# Antibody Fv interface with YhbY

The target was the ribosome assembly RNA-binding protein YhbY from an Acidobacteriota bacterium.

Target sequence: MAVLTTKQRQFLKGLAHPLAPIVRVGKGGATASVIAETKKSLAAHELIKVRIDADDSSVRREIAEKLASEADAHLAATIGKIAILYREREEKPAIKLPSS

Starting Fv, numbered sequentially along each chain: VH: EVQLVESGAEVKKPGASVKVSCKASGYTFTDSAIHWVRQAPGQRLEWMGWILGHSGVTKYSQKFQDRVTITRDTSASTAYMELSSLRSEDTAIYYCARHETKDEGDVAVFTSRPGDYWGQGTLVTVSS VL: QSALTQPASVSGSPGQSITISCTGTSSDIGKNNYVSWFQQHPGKAPKLMLYDVSKRPSGVSSRFSGSKSGNTASLTISGLQAEDEADYYCSSYSRPPHLVFGGGTKLTVL

The predicted pose of the binder on its target:
């Protein structure tokens, strides 16, 4: 599945509910170091939460989209200051998405 | 009626840059992405990248990422593609193509219909 | 970097059916329903003929149909007509967020 369906996004959102954010984006935005950390975290966990500290929701959404684009990941959801990113690992994928 | 109108043909020398425009009309520009796709004479279609209309977030093909810059102006409903350090093999027709997005409340998602409307193409000729 | 594989050419006579194949990876085709087909006449921009493997945009003849099996998508044109002579490209929107194109197939109507 190259593009997530609404059903698959809702599944990932539910699966992410108990997770703590492990990447934080400060006022500097999606810097090279934040992008590198995001890629590493996705390789380790497939599904992560990212906290984005910007106050404006449109700015938070833009940052989330940039992180997803740069990390070759899906943006599954944004909830408040949290972005949920997903990227299936090539080796030992753990998360099985529902069929659409 | 949805329409994408590209800028006119360009003739460039090696080492120069070119900037092609793609003006959208007949729909809400910010509800889409614009893809840039080129086609050298007699060759296949080659994807260069996209830009989201609402945020300006881009994705570039690995082949072009060091030389291409894609931008947009939401007030003009126009996307731009700039290719630098031109070579003769960059001689091609450069197309823009629409890809609708849906706002699902918390994210914008790409629909399953990339390239439902295309510009007419812009011929860029690179010669010494 | 991935590319979809299409035959370089295919031919048929008016009234017959032809099928154009498009083979890719599991991520490009097998697990991916975002497969499209484009028709391109000489000197013209591509036109979307099929999306979502088998769906037709408004205005596209029901003579054009699509299917997918394993890592291969197929475009079938029934009732072949002279105006069907064109180049045909398959495409997938795989591993967001990029497009992958096939090499194109020249259809000749004999």

All structures and outcomes here were computed predictions rather than measurements, and real binding may differ.

## CDR-L3 and the middle of CDR-H3

The swap VL P97N was predicted to make the Fv bind better. VL Pro97 in CDR-L3 had only grazed target Ser69 and Asp72, and the asparagine made equally light contact with target Ala73. Its neighbour VL Pro96, however, now rested against target Asp72. Removing one of two consecutive prolines may have let the loop settle differently. This mutant became the parent sequence.

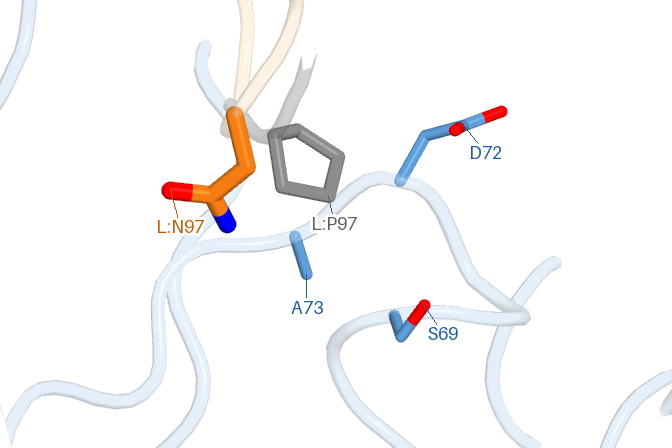
VL P97N near target Ser69, Asp72 and Ala73, with the old side chain gray, the new one orange and target residues blue. These views use one predicted model apiece and draw its polar contacts as dashes; the discussion ignores those that don't recur across predictions.

With VH G105D and D106G in place, the Fv was expected to bind more tightly. The pair moved an aspartate one step along CDR-H3. Where VH Gly105 had hardly reached the target, Asp105 formed salt bridges with Arg9 and Lys13 and a hydrogen bond with Gln10 on the target's N-terminal helix. It also lay against target Lys13 and Ala77 and paired backbone to backbone with Thr78. VH Gly106 gave up the old side-chain contacts with target Thr78, but its backbone bonded to both Thr78 and Arg61. The carboxylate probably suited the basic helix better from its new position, although neither swap was tested alone. Both were carried forward.

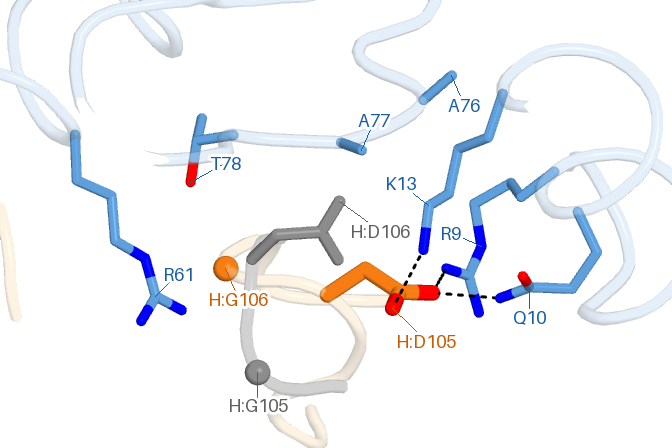
VH G105D and D106G near target Arg9, Gln10, Lys13, Arg61 and Thr78, with the old binder laid onto the new pose.

## CDR-H2 and neighbouring loops along the Arg61–Ser69 helix

The predicted binding call for VH S55A and A108G with VL R95P was a large loss. VH Ala55 stayed against target Glu62 but lacked the hydroxyl that had bonded to Glu65. VH Gly108 added a backbone hydrogen bond to target Glu65, and VL Pro95 met target His74, yet these additions evidently did not compensate. The parent sequence was kept.

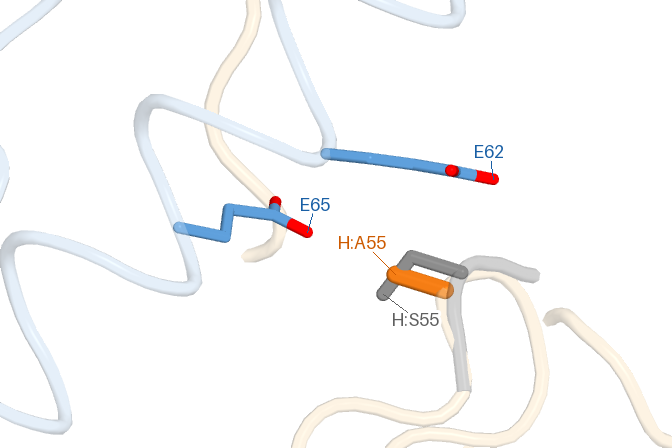
VH S55A beside target Glu62 and Glu65.

The set VH K59L and VL S94A fell far behind the parent sequence in the predictions. VH Lys59 had bonded to the backbone of target Ser69 and formed a salt bridge with Asp72, neither of which a leucine side chain can do. VL Ala94 only brushed target Met1, where the serine had no stable contact. The missing amine was therefore the likelier cause.

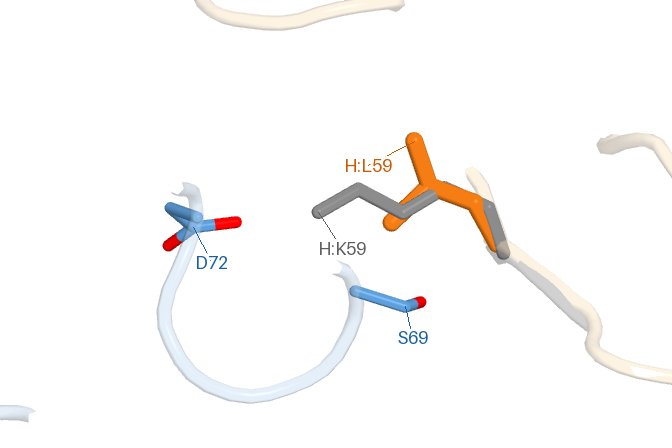
VH K59L beside target Ser69 and Asp72.

Against the target, the VH K59T and V107Q mutant was modelled as performing far worse than the parent sequence. It could not be placed reliably, so its contacts were unknown. The swaps removed the charge of VH Lys59 and put a polar amide where VH Val107 had nestled against target Leu75 and Ala77; either could have hurt.

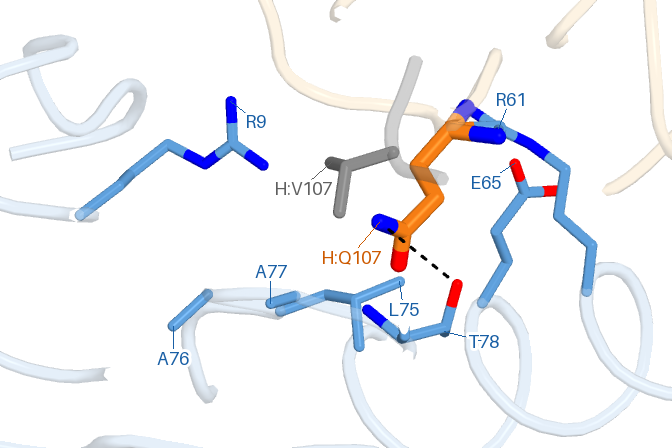
VH V107Q with target residues including Arg9, Leu75 and Ala77.

In terms of predicted binding, VH H54L, A108S and F110W left the Fv roughly level with the parent sequence. VH Leu54 lost the histidine's hydrogen bond to target Glu65. VH Ser108 bonded to target Arg61 and Glu65, which alanine had only skimmed, and VH Trp110 reached target Val3, whereas phenylalanine had no lasting contact. Gains and losses may have cancelled, and the swaps were not retained.

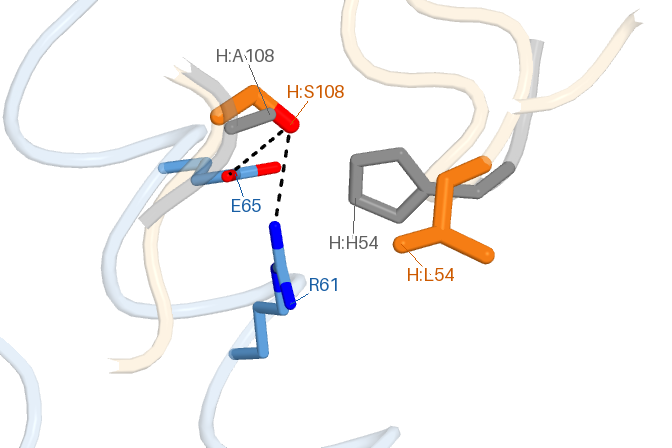
VH A108S and H54L beside target Arg61 and Glu65.

VH K59T with VL Y34K and S94G was predicted to make the Fv bind far worse. No dependable binding mode emerged. The swaps took away the VH Lys59 amine and the VL Tyr34 ring that had covered target Val3, while VL Ser94 had no stable contact to lose. All three mutants lacking VH Lys59 had fared badly, though each carried other swaps.

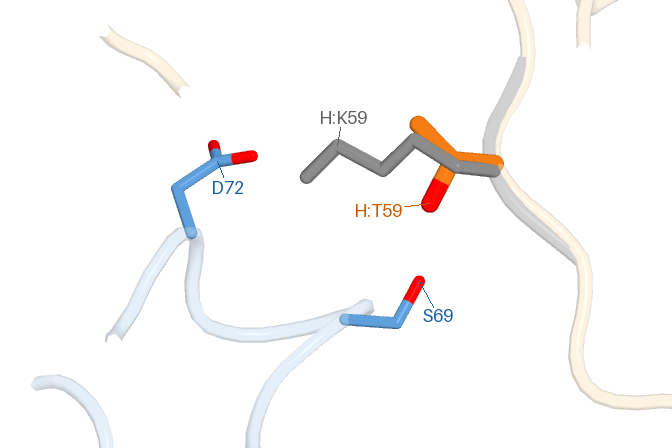
VH K59T near target Ser69 and Asp72, with the mutant laid onto the earlier design's pose.

## The VH loops across both target helices

Once VH L52I, S55N and D105I were introduced, the Fv was expected to bind much more loosely. VH Asn55 preserved the serine's contacts, while VH Ile52 made less contact with target Glu65 than leucine had. VH Ile105 kept the backbone pairing with target Thr78 and still fitted against the N-terminal helix, but lost both salt bridges and the hydrogen bond to Gln10. This suggested that nonpolar bulk was a poor substitute for the carboxylate.

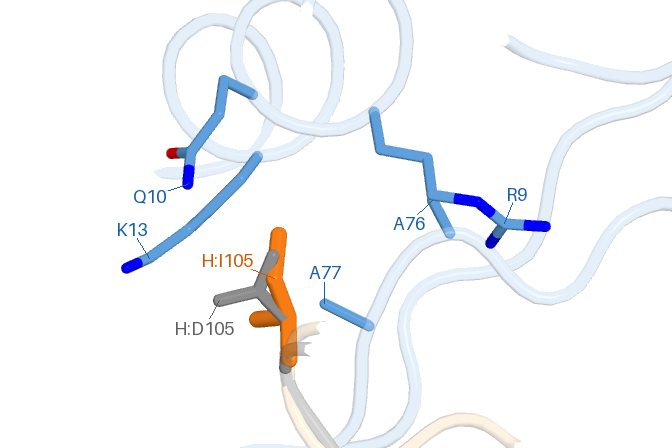
VH D105I among target Arg9, Gln10, Lys13 and Ala77.

The computed call for VH K102R was a large loss of binding. Neither lysine nor arginine at this CDR-H3 position held a stable contact with the target, and the only contact change was that VH Val109 now leaned on target Arg9. The contacts did not explain the result.

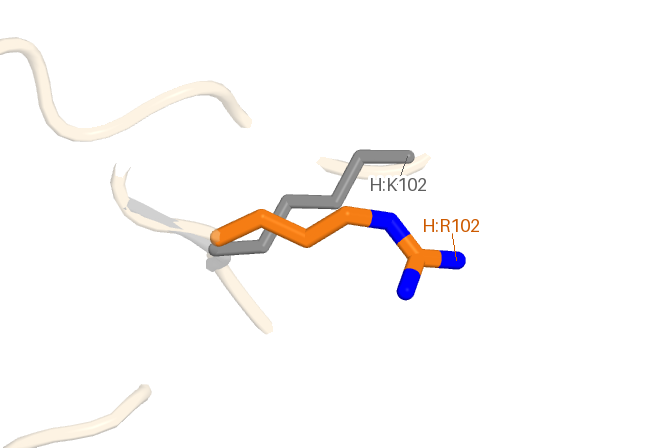
VH K102R, with no target residue close enough to be drawn.

The pair VH L52S and G106Y underperformed the parent sequence by a wide predicted margin. The small VH Ser52 scarcely reached target Glu65, against which leucine had rested, and VH His54 lost its bond to that glutamate. VH Tyr106 kept the glycine's backbone bonds and added contact with target Thr78. The loop may have needed glycine's flexibility, but the two swaps were not separated.

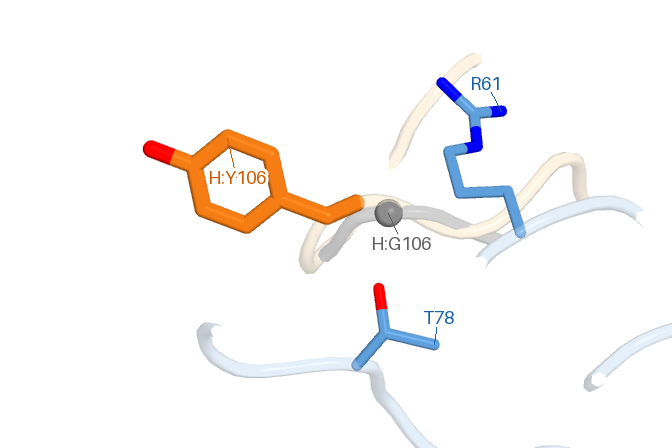
VH G106Y beside target Arg61 and Thr78.

Against the target, VH S55K was predicted to perform far worse than the parent sequence. The lysine remained against target Glu62 but bonded to target Ser58 instead of Glu65, forming no salt bridge with either glutamate. A short hydrogen-bond donor seemed to suit this site better than a long, charged one.

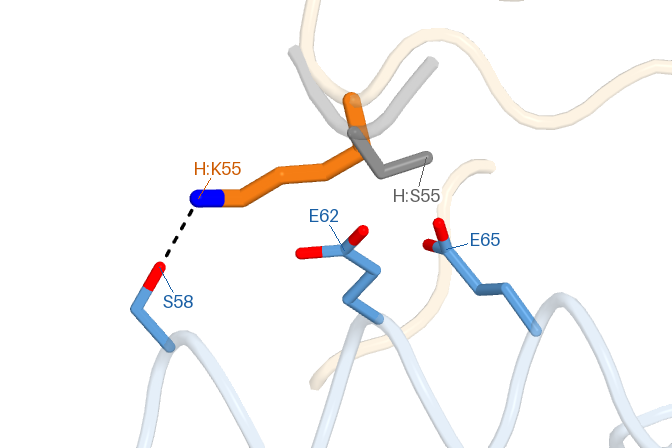
VH S55K beside target Ser58, Glu62 and Glu65.

For modelled binding, VH V57R made the Fv markedly inferior to the parent sequence. Valine had lain across target Glu65 and Lys66; arginine gained a salt bridge with the former but left the latter. Nearby, VH Leu52, His54 and Ser55 each lost a contact, suggesting that the larger side chain disturbed the fit of CDR-H2.

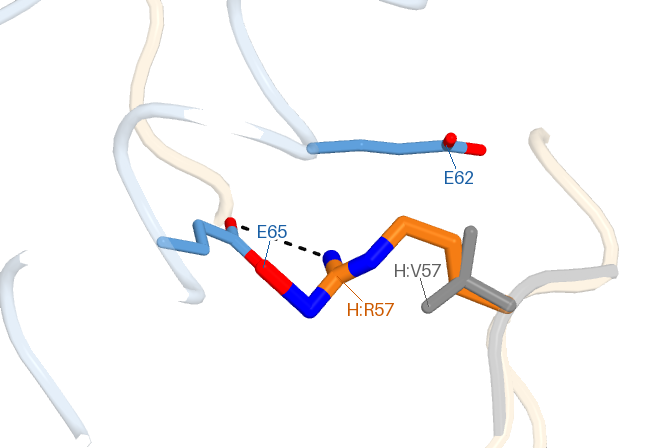
VH V57R near target Glu62 and Glu65, with the old binder laid onto the new pose.

## Around the basic helix and the His74–Thr78 strand

VH D105Q and A108Y were predicted to make the Fv bind far worse. The modelled complex was too uncertain to assign contacts. Glutamine removed the charge that had paired with target Arg9 and Lys13, and tyrosine may have been too large for the alanine's place near target Arg61 and Glu65.

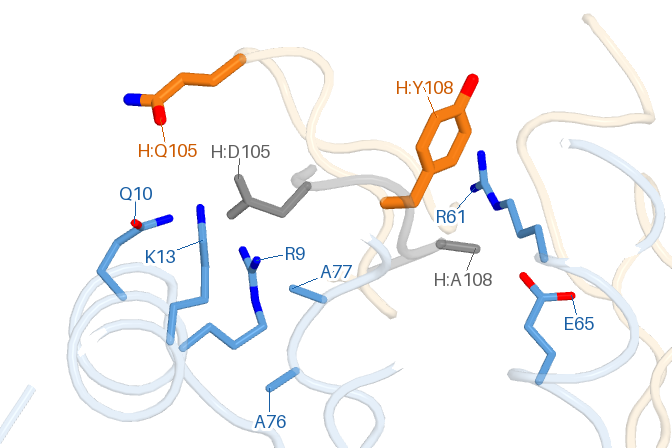
VH D105Q and A108Y near target Arg9, Lys13, Arg61 and Glu65, with the mutant laid onto the earlier design's pose.

With VH V107L in place, the Fv was expected to bind much more loosely. Leucine contacted target Leu75 and Ala77 as valine had, but the salt bridges from VH Asp103 to target Arg61 and from VH Asp105 to target Arg9 disappeared. The longer, differently branched side chain may have nudged the loop out of position.

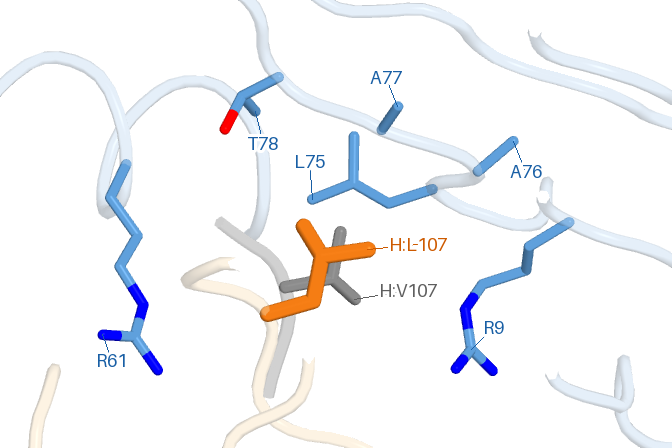
VH V107L among target Arg9, Arg61, Leu75 and Ala77.

The predicted call for VH S55L and E104K was a large loss. VH Leu55 traded the serine's contacts with target Glu62 and Glu65 for one with Arg61, and other CDR-H2 contacts fell away. VH Lys104 lost the glutamate's hydrogen bond to target Thr6 and salt bridge with Arg9, and its positive charge was probably unwelcome beside that basic helix.

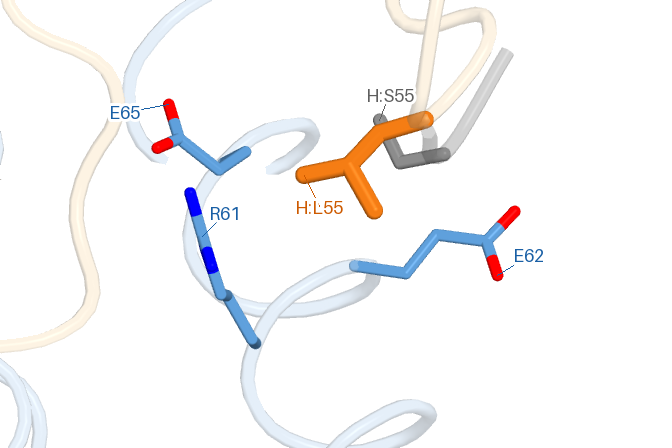
VH S55L beside target Arg61, Glu62 and Glu65.

VH D105Q alone stood far below the parent sequence in the predictions. Again the Fv could not be positioned with confidence, so this swap was damaging even without VH Tyr108. Glutamine can form hydrogen bonds but not the aspartate's salt bridges, which pointed to a need for negative charge, and perhaps a short side chain.

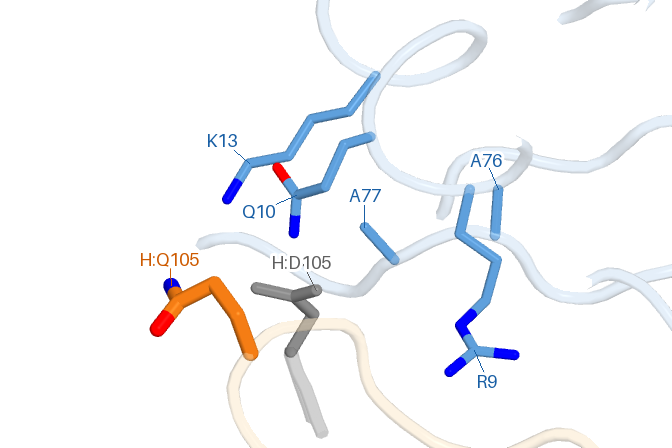
VH D105Q with target Arg9, Gln10, Lys13 and Ala77.

Against the target, the mutant combining VH A108T and G115L with VL P96V was predicted to perform better than the parent sequence. Unlike alanine, VH Thr108 hydrogen-bonded to target Arg61 and Glu65, and its backbone also bonded to Glu65. VL Val96 kept the proline's contacts with target Asp72, Ala73 and His74, while VL Asn97 gained a backbone pairing with target Ala2. VH position 115 had no stable contact before or after.

The threonine was a plausible contributor, but serine had made the same bonds in a mutant with no net gain, so no single swap could be credited. The contact of VH Leu52 with target Glu65 and the bridge from VH Asp105 to target Arg9 were lost here too, so neither appeared essential. All three swaps were kept.

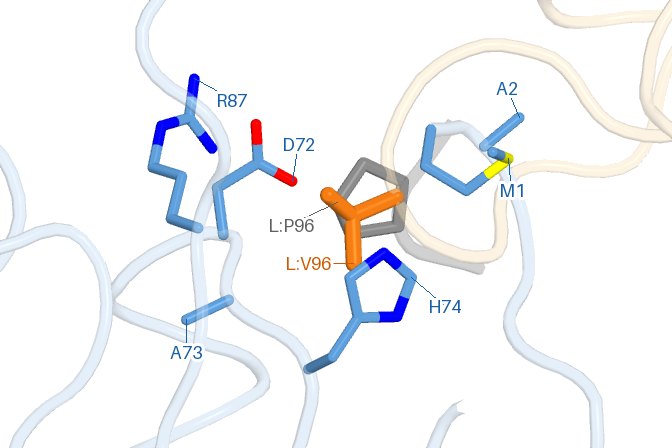
VL P96V near target Ala2, Asp72, Ala73 and His74.

## The whole interface

The best design carried VH G105D, D106G, A108T and G115L with VL P96V and P97N. It was predicted to bind far better than the starting Fv, with a confidently modelled interface.

Final Fv: VH: EVQLVESGAEVKKPGASVKVSCKASGYTFTDSAIHWVRQAPGQRLEWMGWILGHSGVTKYSQKFQDRVTITRDTSASTAYMELSSLRSEDTAIYYCARHETKDEDGVTVFTSRPLDYWGQGTLVTVSS VL: QSALTQPASVSGSPGQSITISCTGTSSDIGKNNYVSWFQQHPGKAPKLMLYDVSKRPSGVSSRFSGSKSGNTASLTISGLQAEDEADYYCSSYSRVNHLVFGGGTKLTVL

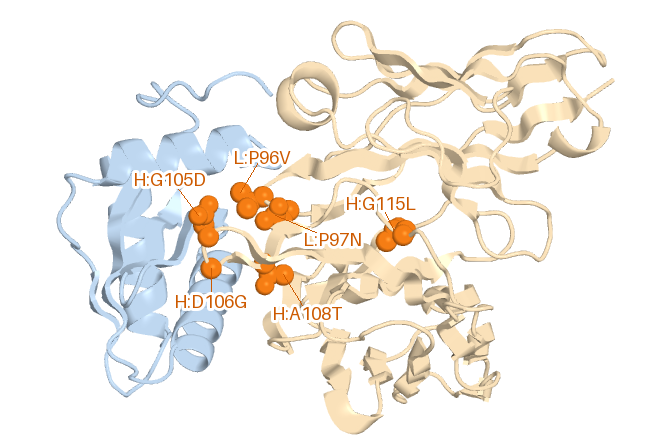
The final complex, with the target pale blue, the binder pale orange and side chains that differ from the start as orange spheres.

The predictions favored an acidic CDR-H3 facing the target's basic residues: VH Asp103 at Arg61, VH Glu104 at Arg9, and VH Asp105 at Lys13 and nearby Gln10. Along the target strand they favored compact residues, with VH Gly106 bonding to Thr78 and VH Val107 against Leu75 and Ala77. A small hydroxyl side chain at VH 108 could link target Arg61 and Glu65.

In CDR-H2, the preferred arrangement was a short donor at VH 55 for target Glu65, a compact nonpolar residue at VH 57, and lysine at VH 59 for target Ser69 and Asp72. VL Tyr34 and Tyr93 supplied aromatic cover for target Val3, while VL Arg95 and Val96 engaged target Asp72. Asparagine was favored over proline at VL 97.

The predictions argued against neutralizing VH Asp105, enlarging VH Val107, or placing long basic side chains at VH 55 or 57, despite the target glutamates nearby. Replacing VH Lys59 or reversing the charge of VH Glu104 also looked unfavorable, though only combined swaps tested this. Even a conservative swap without direct contacts, VH K102R, carried a large predicted cost.